The binder covers a patch of the endolytic peptidoglycan transglycosylase RlpA from Alphaproteobacteria, made up of an exposed loop, the strands beside it and a stretch near the start of the chain. The binder is a nanobody (VHH) of 118 residues, and the target sequence may represent a single domain of the protein. All structures and binding outcomes described here come from computation, not from measurement.

Target sequence: MVSTAQAQSGKASWYASGHRTASGERFNPNGLTAAHRSLPFGTRVRVTNESNGRSVVVRINDRGPFAHGRIIDLARGAGRAIGMNGVARVAVAVVD

Starting nanobody: EVQLVESGGGLVQPGGSLRLSCAASGYTVSTWIHGWYRQAPGKGREFVAAIYVSGRTNYADSVKGRFTISRDNSKNTVYLQMNSLRAEDTAVYYCAAVSTRDLSNIYWGQGTQVTVSS

The two are predicted to dock like this:
């Protein structure tokens, strides 16, 4: 059983544009997916918005972000699920 | 100290098979996420396959149905069985591991060369 404890903290943003993700699948901006710099595609993580405590489970299917301090970028649907208006501080933990 | 050592690469004809091994030390393979990646000359490193803590697996579309990732916990080793090899599979293959307790670190092996000659 994987731990749900926090394993990475940093800034997140969200995105709604793009045709295909780095994994090769068609991008769905309303999906529960995310970009991460190094986690294997298909990894599932819980992303918790530290400002409101809301969380969502997303599947990693994309690469980036590459800006310092940004650790994950969410598809719009996932960002909406945790109440993001823009950049937010998040905690990321592997759920599988 | 975490170490990953790949072996099993070599020269093989198209349609052939190879089994790569990734011997891990310093942690228990069943408790970490593992992946295989490959890098052809002049290209970026690309995802090939992953095995998660639960034993669930995931594959790049280009290898699905031909490659199988697995692990043997008694040998603390992760494998990549590569069947029906093609020239485009030629690359250095890297084993990678991620602790679920520290997502900012990814550990890499030194790589093993696979060459599929046509």
């Amino acid at each position: 059983m994987v731990s749900t404890a926090q394993a990475q903290s940093g800034k997140a943003s969200w995105y709604a544009s793009g045709h295909r993700t780095a994994s090769g699948e068609r991008f769905n901006p309303n999906g529960l997916t995310a970009a991460h710099r190094s986690l294997p595609f298909g990894t599932r993580v819980r992303v918790t918005n530290e400002s409101n405590g809301r969380s969502v489970v997303v599947r990693i299917n994309d690469r980036g972000p590459f800006a310092h301090g940004r650790i994950i970028d969410l598809a719009r649907g996932a960002g909406r699920a945790i109440g993001m208006n823009g950049v937010a501080r998040v905690a990321v933990a592997v759920v599988d | 100290e975490v170490q990953l050592v790949e072996s099993g690469g070599g020269l093989v004809q198209p349609g052939g098979s190879l089994r790569l091994s990734c011997a891990a030390s310093g942690y228990t393979v069943s408790t970490w996420i593992h992946g295989w990646y490959r890098q052809a000359p002049g290209k970026g490193r690309e995802f090939v396959a992953a095995i998660y803590v639960s034993g669930r697996t995931n594959y790049a579309d280009s290898v699905k149905g031909r490659f199988t990732i697995s692990r043997d916990n008694s040998k603390n080793t992760v494998y990549l069985q590569m069947n029906s090899l093609r020239a485009e599979d030629t690359a250095v293959y890297y084993c990678a591991a991620v602790s679920t307790r520290d997502l900012s670190n990814i550990y890499w092996g030194q790589g093993t060369q696979v060459t599929v000659s046509s």

Residues are numbered sequentially along each chain, not by an antibody scheme. In the starting model, the nanobody's CDR2 (Tyr52, Ser54, Arg56 and Asn58) meets the target's Phe41 to Thr43 segment and Asp96, while framework Phe47 rests on Phe41. Ile33 of CDR1 lies against the target's Pro40 and Val94, and CDR3 (Thr100, Leu103 and Ile106) covers Ala7, Gln8, Ser38, Leu39 and Val94. All edits are in the nanobody. Each variant is built on and compared with the working design, the best one so far, which is initially the starting sequence.

Y52H/L103P is predicted to impair binding severely. In CDR2, Tyr52 hydrogen-bonds to the backbone of the target's Phe41 and Thr43, whereas His52 keeps only the packing against Gly42, Thr43 and Asp96. In CDR3, Pro103 stays against the target's Gln8, Leu39 and Val94 and gains a backbone hydrogen bond to Ser38, but it gives up the packing and main-chain hydrogen bond that Leu103 has with Ala7. The nanobody's Ile33 also loses touch with Val94. This variant cannot apportion the loss between its edits.

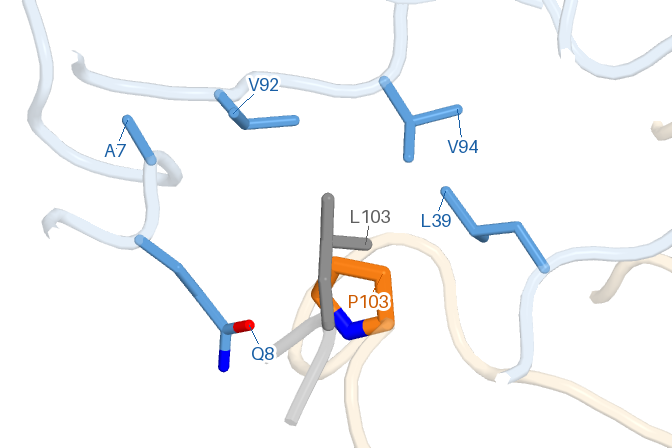
L103P beside target Ala7, Gln8, Leu39 and Val94, with the old side chain in gray, the new one in orange and the target's residues in blue. Only one of the repeated predictions is pictured each time, with dashes for its possible hydrogen bonds; the description keeps to bonds found in a majority of the models.

With S54N, computed binding goes down sharply. Ser54 in CDR2 hydrogen-bonds to the target's Asp96, and Asn54 merely leans against that residue. An amide can also donate a hydrogen bond, so the likely problem is geometry: the short serine side chain places its hydroxyl correctly, and the longer asparagine does not find an equivalent position.

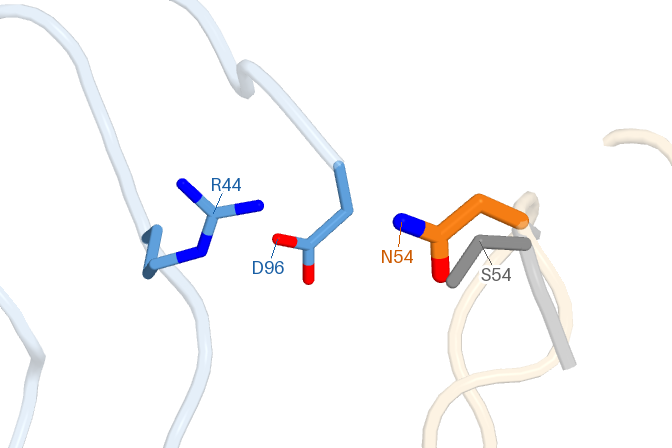
S54N with target Arg44 and Asp96.

L103P on its own gives a large predicted loss. The complex is no longer modelled reliably, so no new contacts can be assigned. Proline has no backbone NH, restricts the loop's conformation and has less reach than leucine, any of which could disturb the fit against the target's Ala7, Leu39 and Val94. This edit is evidently enough for a large loss without Y52H.

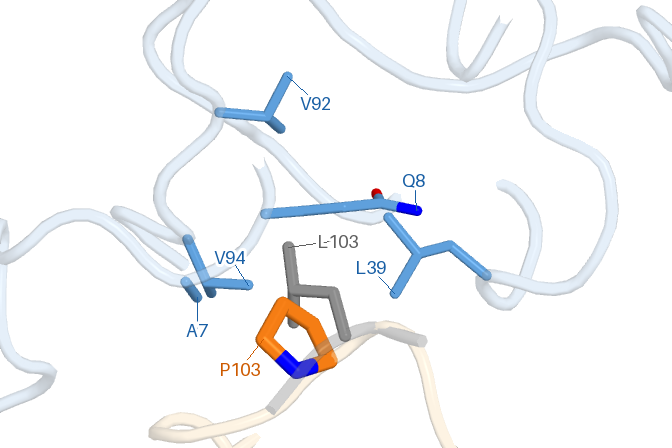
L103P laid onto the earlier design's pose, near target Ala7, Gln8, Leu39 and Val94.

L103K is computed to be strongly unfavorable. The position of the nanobody on the target again becomes uncertain. Lysine retains a backbone NH and is long enough to reach the surface, but it brings a charge to a site where Leu103 lies against the target's nonpolar Ala7, Leu39 and Val94. The cost of burying that charge is a plausible cause.

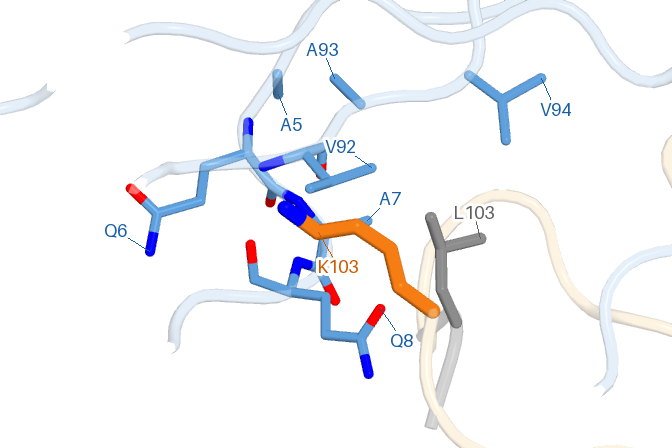
L103K superimposed on the earlier design's pose, near target Ala7, Gln8, Val92 and Val94.

L103H is also expected to hurt a great deal, and it yields no dependable binding arrangement. Histidine is close to leucine in size, but its ring is flat and polar. The result suggests that occupying the space beside the target's Leu39 and Val94 is insufficient without suitable shape and hydrophobic character.

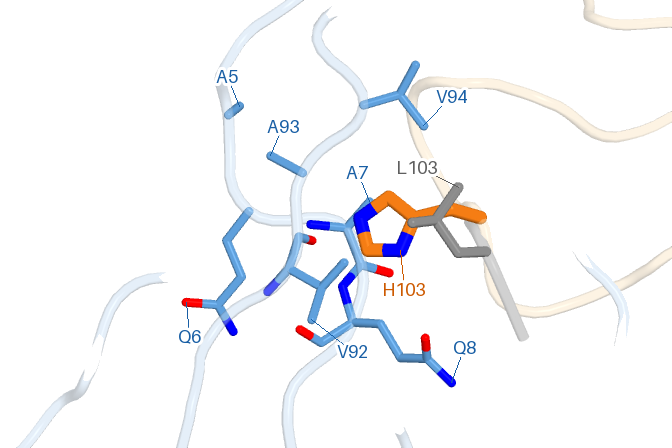
L103H placed on the earlier design's pose, near target Ala7, Gln8, Val92 and Val94.

For A50I/L103A, the prediction is a steep loss of binding, with no trustworthy model of the complex. Ala50 in CDR2 only grazes the target's Pro40 and Phe41, and isoleucine might crowd them. Alanine at 103 removes most of the side chain that covers Leu39 and Val94. The second explanation agrees with the other results at 103, although neither edit is tested alone.

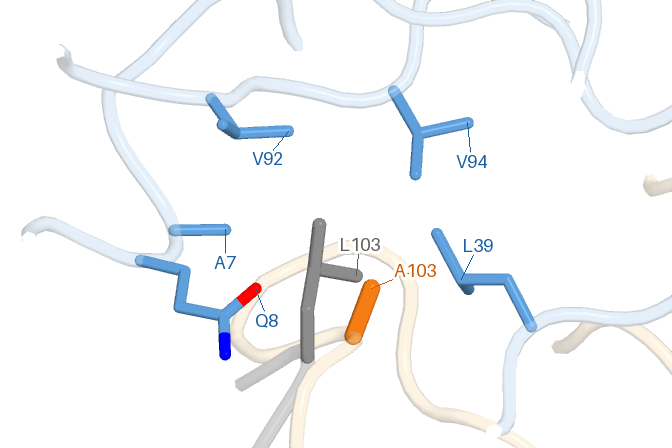
L103A laid onto the earlier design's pose, with target Ala7, Gln8, Leu39 and Val94.

V98I/D102I is predicted to impair binding substantially. Both positions are in CDR3. Ile98 makes fuller contact with the target's Leu39 and Pro40 than Val98, which only brushes them. Asp102 has a marginal contact with the target's Ala7, while Ile102 has no consistent partner, and the neighboring Leu103 stops packing against Ala7. These modest shifts do not readily explain so large a loss. One possibility is that the edits alter the shape of the loop.

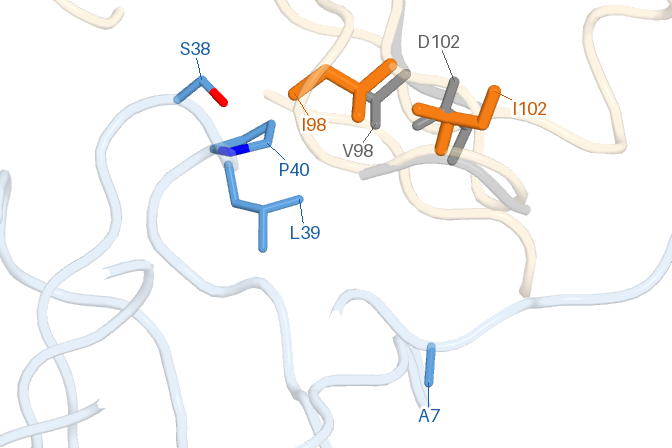
V98I/D102I with target Ala7, Ser38, Leu39 and Pro40.

Computed binding goes down with Y52R. Arg52 forms a salt bridge with the target's Asp96 and a hydrogen bond to the Gly42 backbone, but the tyrosine's bonds to Phe41 and Thr43 disappear, as does its packing against Thr43. The nanobody's Arg56, which already pairs with Asp96, loses its own hydrogen bond to Gly42. The new arginine therefore seems to compete for partners that are already engaged, while giving up the flat surface of an aromatic ring.

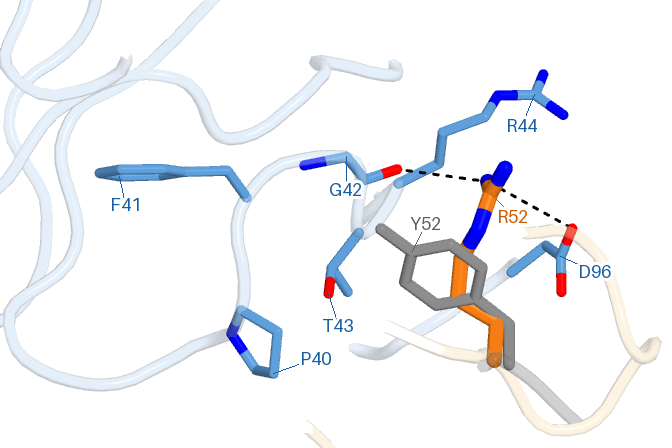
Y52R with target Phe41, Gly42, Thr43 and Asp96.

I33T/I106V is computed to be highly unfavorable, and the nanobody cannot be placed with confidence. Threonine puts a smaller, polar side chain where Ile33 covers the target's Pro40 and Val94. Valine shortens the side chain that rests on the target's Ser38 by one carbon. I33T is the greater chemical change and the more plausible cause, but the variant does not separate the two.

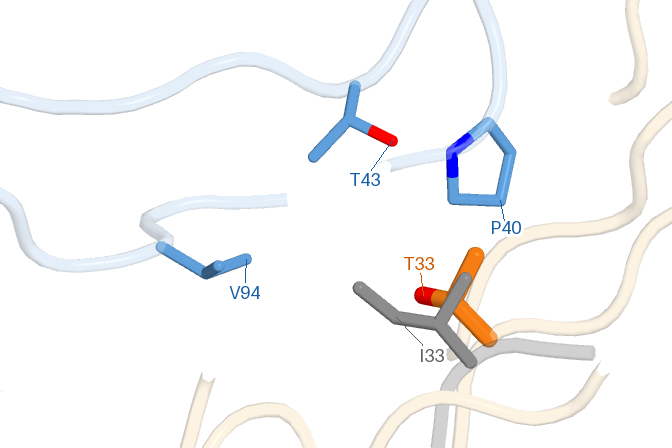
I33T with target Pro40, Thr43 and Val94.

L103W produces a large predicted loss. Trp103 spreads across the target's Gln8, His36, Leu39, Val92 and Val94 and hydrogen-bonds to the Gln6 backbone. However, the packing and main-chain bond with Ala7 are gone, and the nanobody's Ile33 separates from Val94. The indole is probably too bulky to sit here without displacing its surroundings, so a broader footprint brings no predicted benefit.

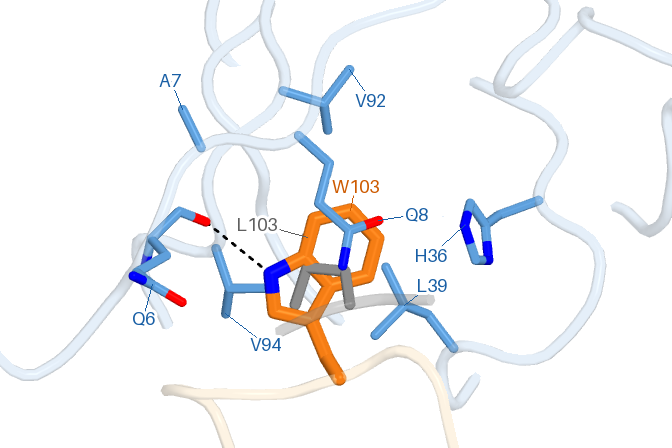
L103W with target Gln6, Gln8, His36, Leu39, Val92 and Val94.

Y52R/I106D is expected to hurt binding. Arg52 again pairs with the target's Asp96 and takes over the Gly42 hydrogen bond from Arg56, while Asp106 touches Ser38 as isoleucine does. Elsewhere in the nanobody, Asn58 exchanges its hydrogen bond to Phe41 for packing against Gly42, and Leu103 no longer rests on Ala7. The outcome resembles that of Y52R alone, which suggests that position 106 is less demanding than position 103.

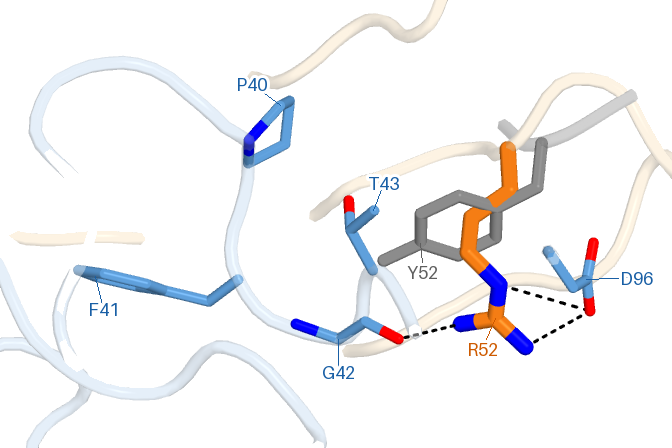
Y52R with target Phe41, Gly42, Thr43 and Asp96.

S104Q leaves computed binding essentially unchanged. Ser104 in CDR3 just skims the target's Gln8, and the longer Gln104 reaches Arg37 and hydrogen-bonds to it, while Leu103 loses its packing against Ala7. The changes may offset each other, or a bond at the edge of the interface may offer little over bonding to water. The starting sequence remains the working design.

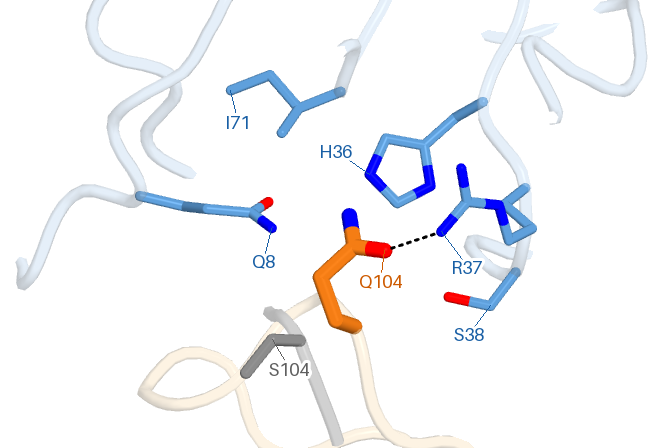
S104Q with target Gln8, His36, Arg37 and Ser38.

Y52F/V53R is predicted to improve binding, and it becomes the working design. Phe52 preserves the packing against the target's Gly42, Thr43 and Asp96, although without a hydroxyl it cannot bond to the Phe41 and Thr43 backbone. Val53 has only a faint contact with Asp96, and Arg53 is similarly loose along Val94, Val95 and Asp96. The nanobody's Asn58 gains contact with Gly42.

The tyrosine's hydrogen bonds are thus dispensable in this combination, and the six-membered ring may be what matters most at 52. Arg53 could add a general attraction to Asp96, but no salt bridge is modelled. The contacts do not clearly account for the gain, and neither edit can be credited alone.

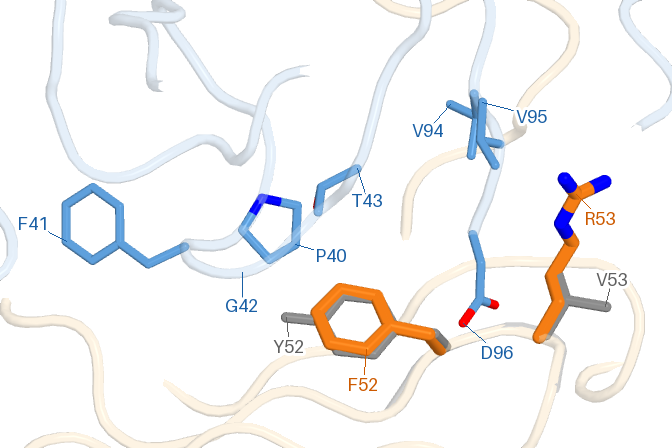
Y52F/V53R with target Gly42, Thr43, Val94, Val95 and Asp96.

Against this working design, V98S/R101S sends computed binding far down and leaves the binding arrangement unresolved. Arg101 in CDR3 lies against the target's Gln6, and Val98 lightly touches Leu39 and Pro40. The serines could remove that cover or weaken the loop's internal support. Both variants that alter Val98 have fared badly, but each carries another edit.

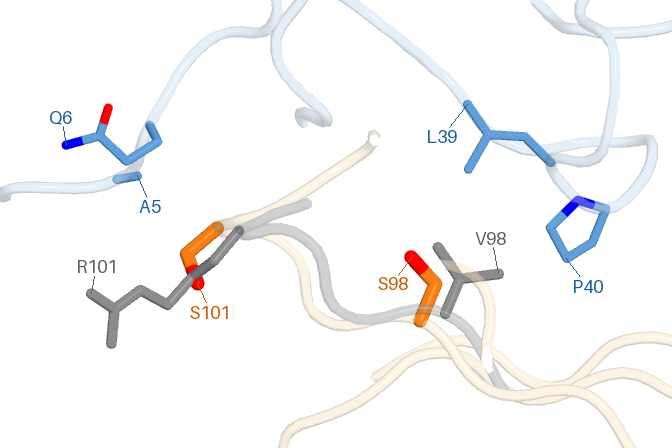
V98S/R101S with target Ala5, Gln6, Leu39 and Pro40.

T100V gives a predicted gain and is carried forward. Thr100 and Val100 both rest against the target's Val94 and have nearly the same shape, differing in a hydroxyl versus a methyl group. The threonine makes no hydrogen bond to the target, so the likely benefit is a better nonpolar match, with no hydroxyl to strip of water.

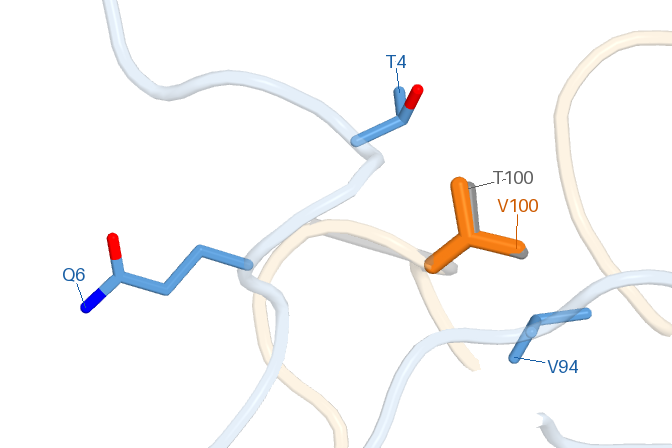
T100V with target Thr4, Gln6 and Val94.

L103I/I106V is computed to be favorable and is also retained. In the working design that precedes it, Leu103 lies against the target's Ala7, Gln8, Leu39 and Val94 and has a backbone hydrogen bond to Ser38. Ile103 keeps Gln8 and Leu39 and reaches Val92, dropping the other contacts, while Val106 stays on Ser38. Unlike the earlier replacements at 103, isoleucine preserves both the size and the aliphatic character of leucine, which probably explains why it is accommodated. Contact with Ala7 is evidently not essential, though the gain belongs to the pair of edits.

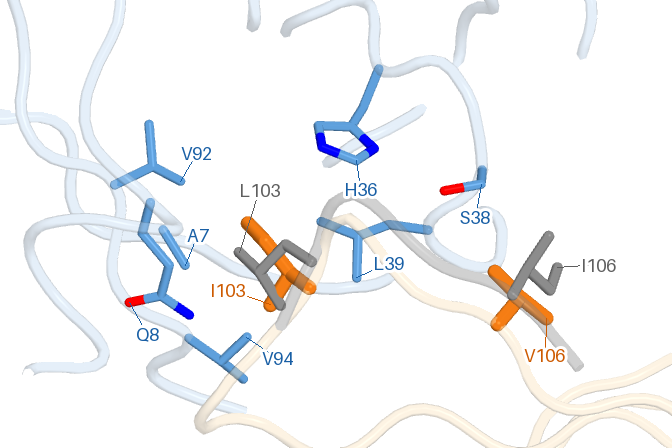
L103I/I106V with target Gln8, Ser38, Leu39, Val92 and Val94.

The best design overall carries Y52F/V53R/T100V/L103I/I106V. Its predicted binding is far better than that of the starting nanobody, and its interface is modelled with confidence.

Final nanobody: EVQLVESGGGLVQPGGSLRLSCAASGYTVSTWIHGWYRQAPGKGREFVAAIFRSGRTNYADSVKGRFTISRDNSKNTVYLQMNSLRAEDTAVYYCAAVSVRDISNVYWGQGTQVTVSS

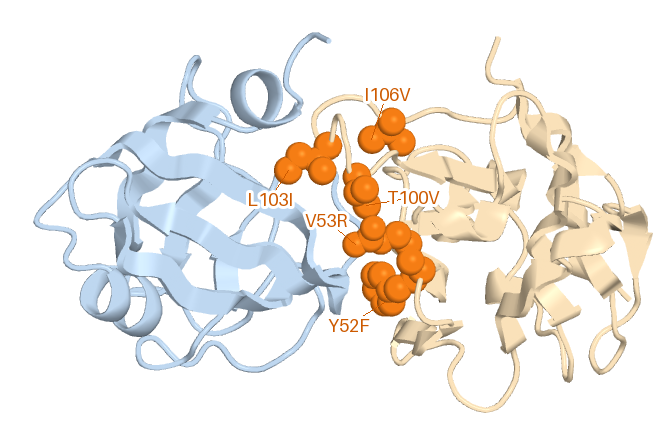
The whole final complex, with the target in pale blue, the nanobody in pale orange and the side chains that differ from the start as orange spheres.

For this target, the predictions favor close-fitting aliphatic side chains over the patch formed by Leu39, Pro40, Val92 and Val94. On the nanobody, that means isoleucine or leucine at 103 and valine at 100, with Ile33 retained and valine or isoleucine at 106 beside the target's Ser38. Along the target's Pro40 to Thr43 segment, the favored arrangement has phenylalanine or tyrosine at 52, supported by Phe47, Ala50 and a backbone hydrogen bond from Asn58. The target's Asp96 is best served by the short hydroxyl of Ser54 and a salt bridge from Arg56, with Arg53 accepted nearby alongside Phe52.

The predictions disfavor proline and charged, polar or oversized residues at 103, asparagine at 54, and arginine in place of the ring at 52. Changes at 33, 50, 98, 101 and 102 call for caution, although the evidence there comes only from paired edits. An added salt bridge, hydrogen bond or patch of contact is not in itself a predicted gain, particularly when it displaces an existing interaction.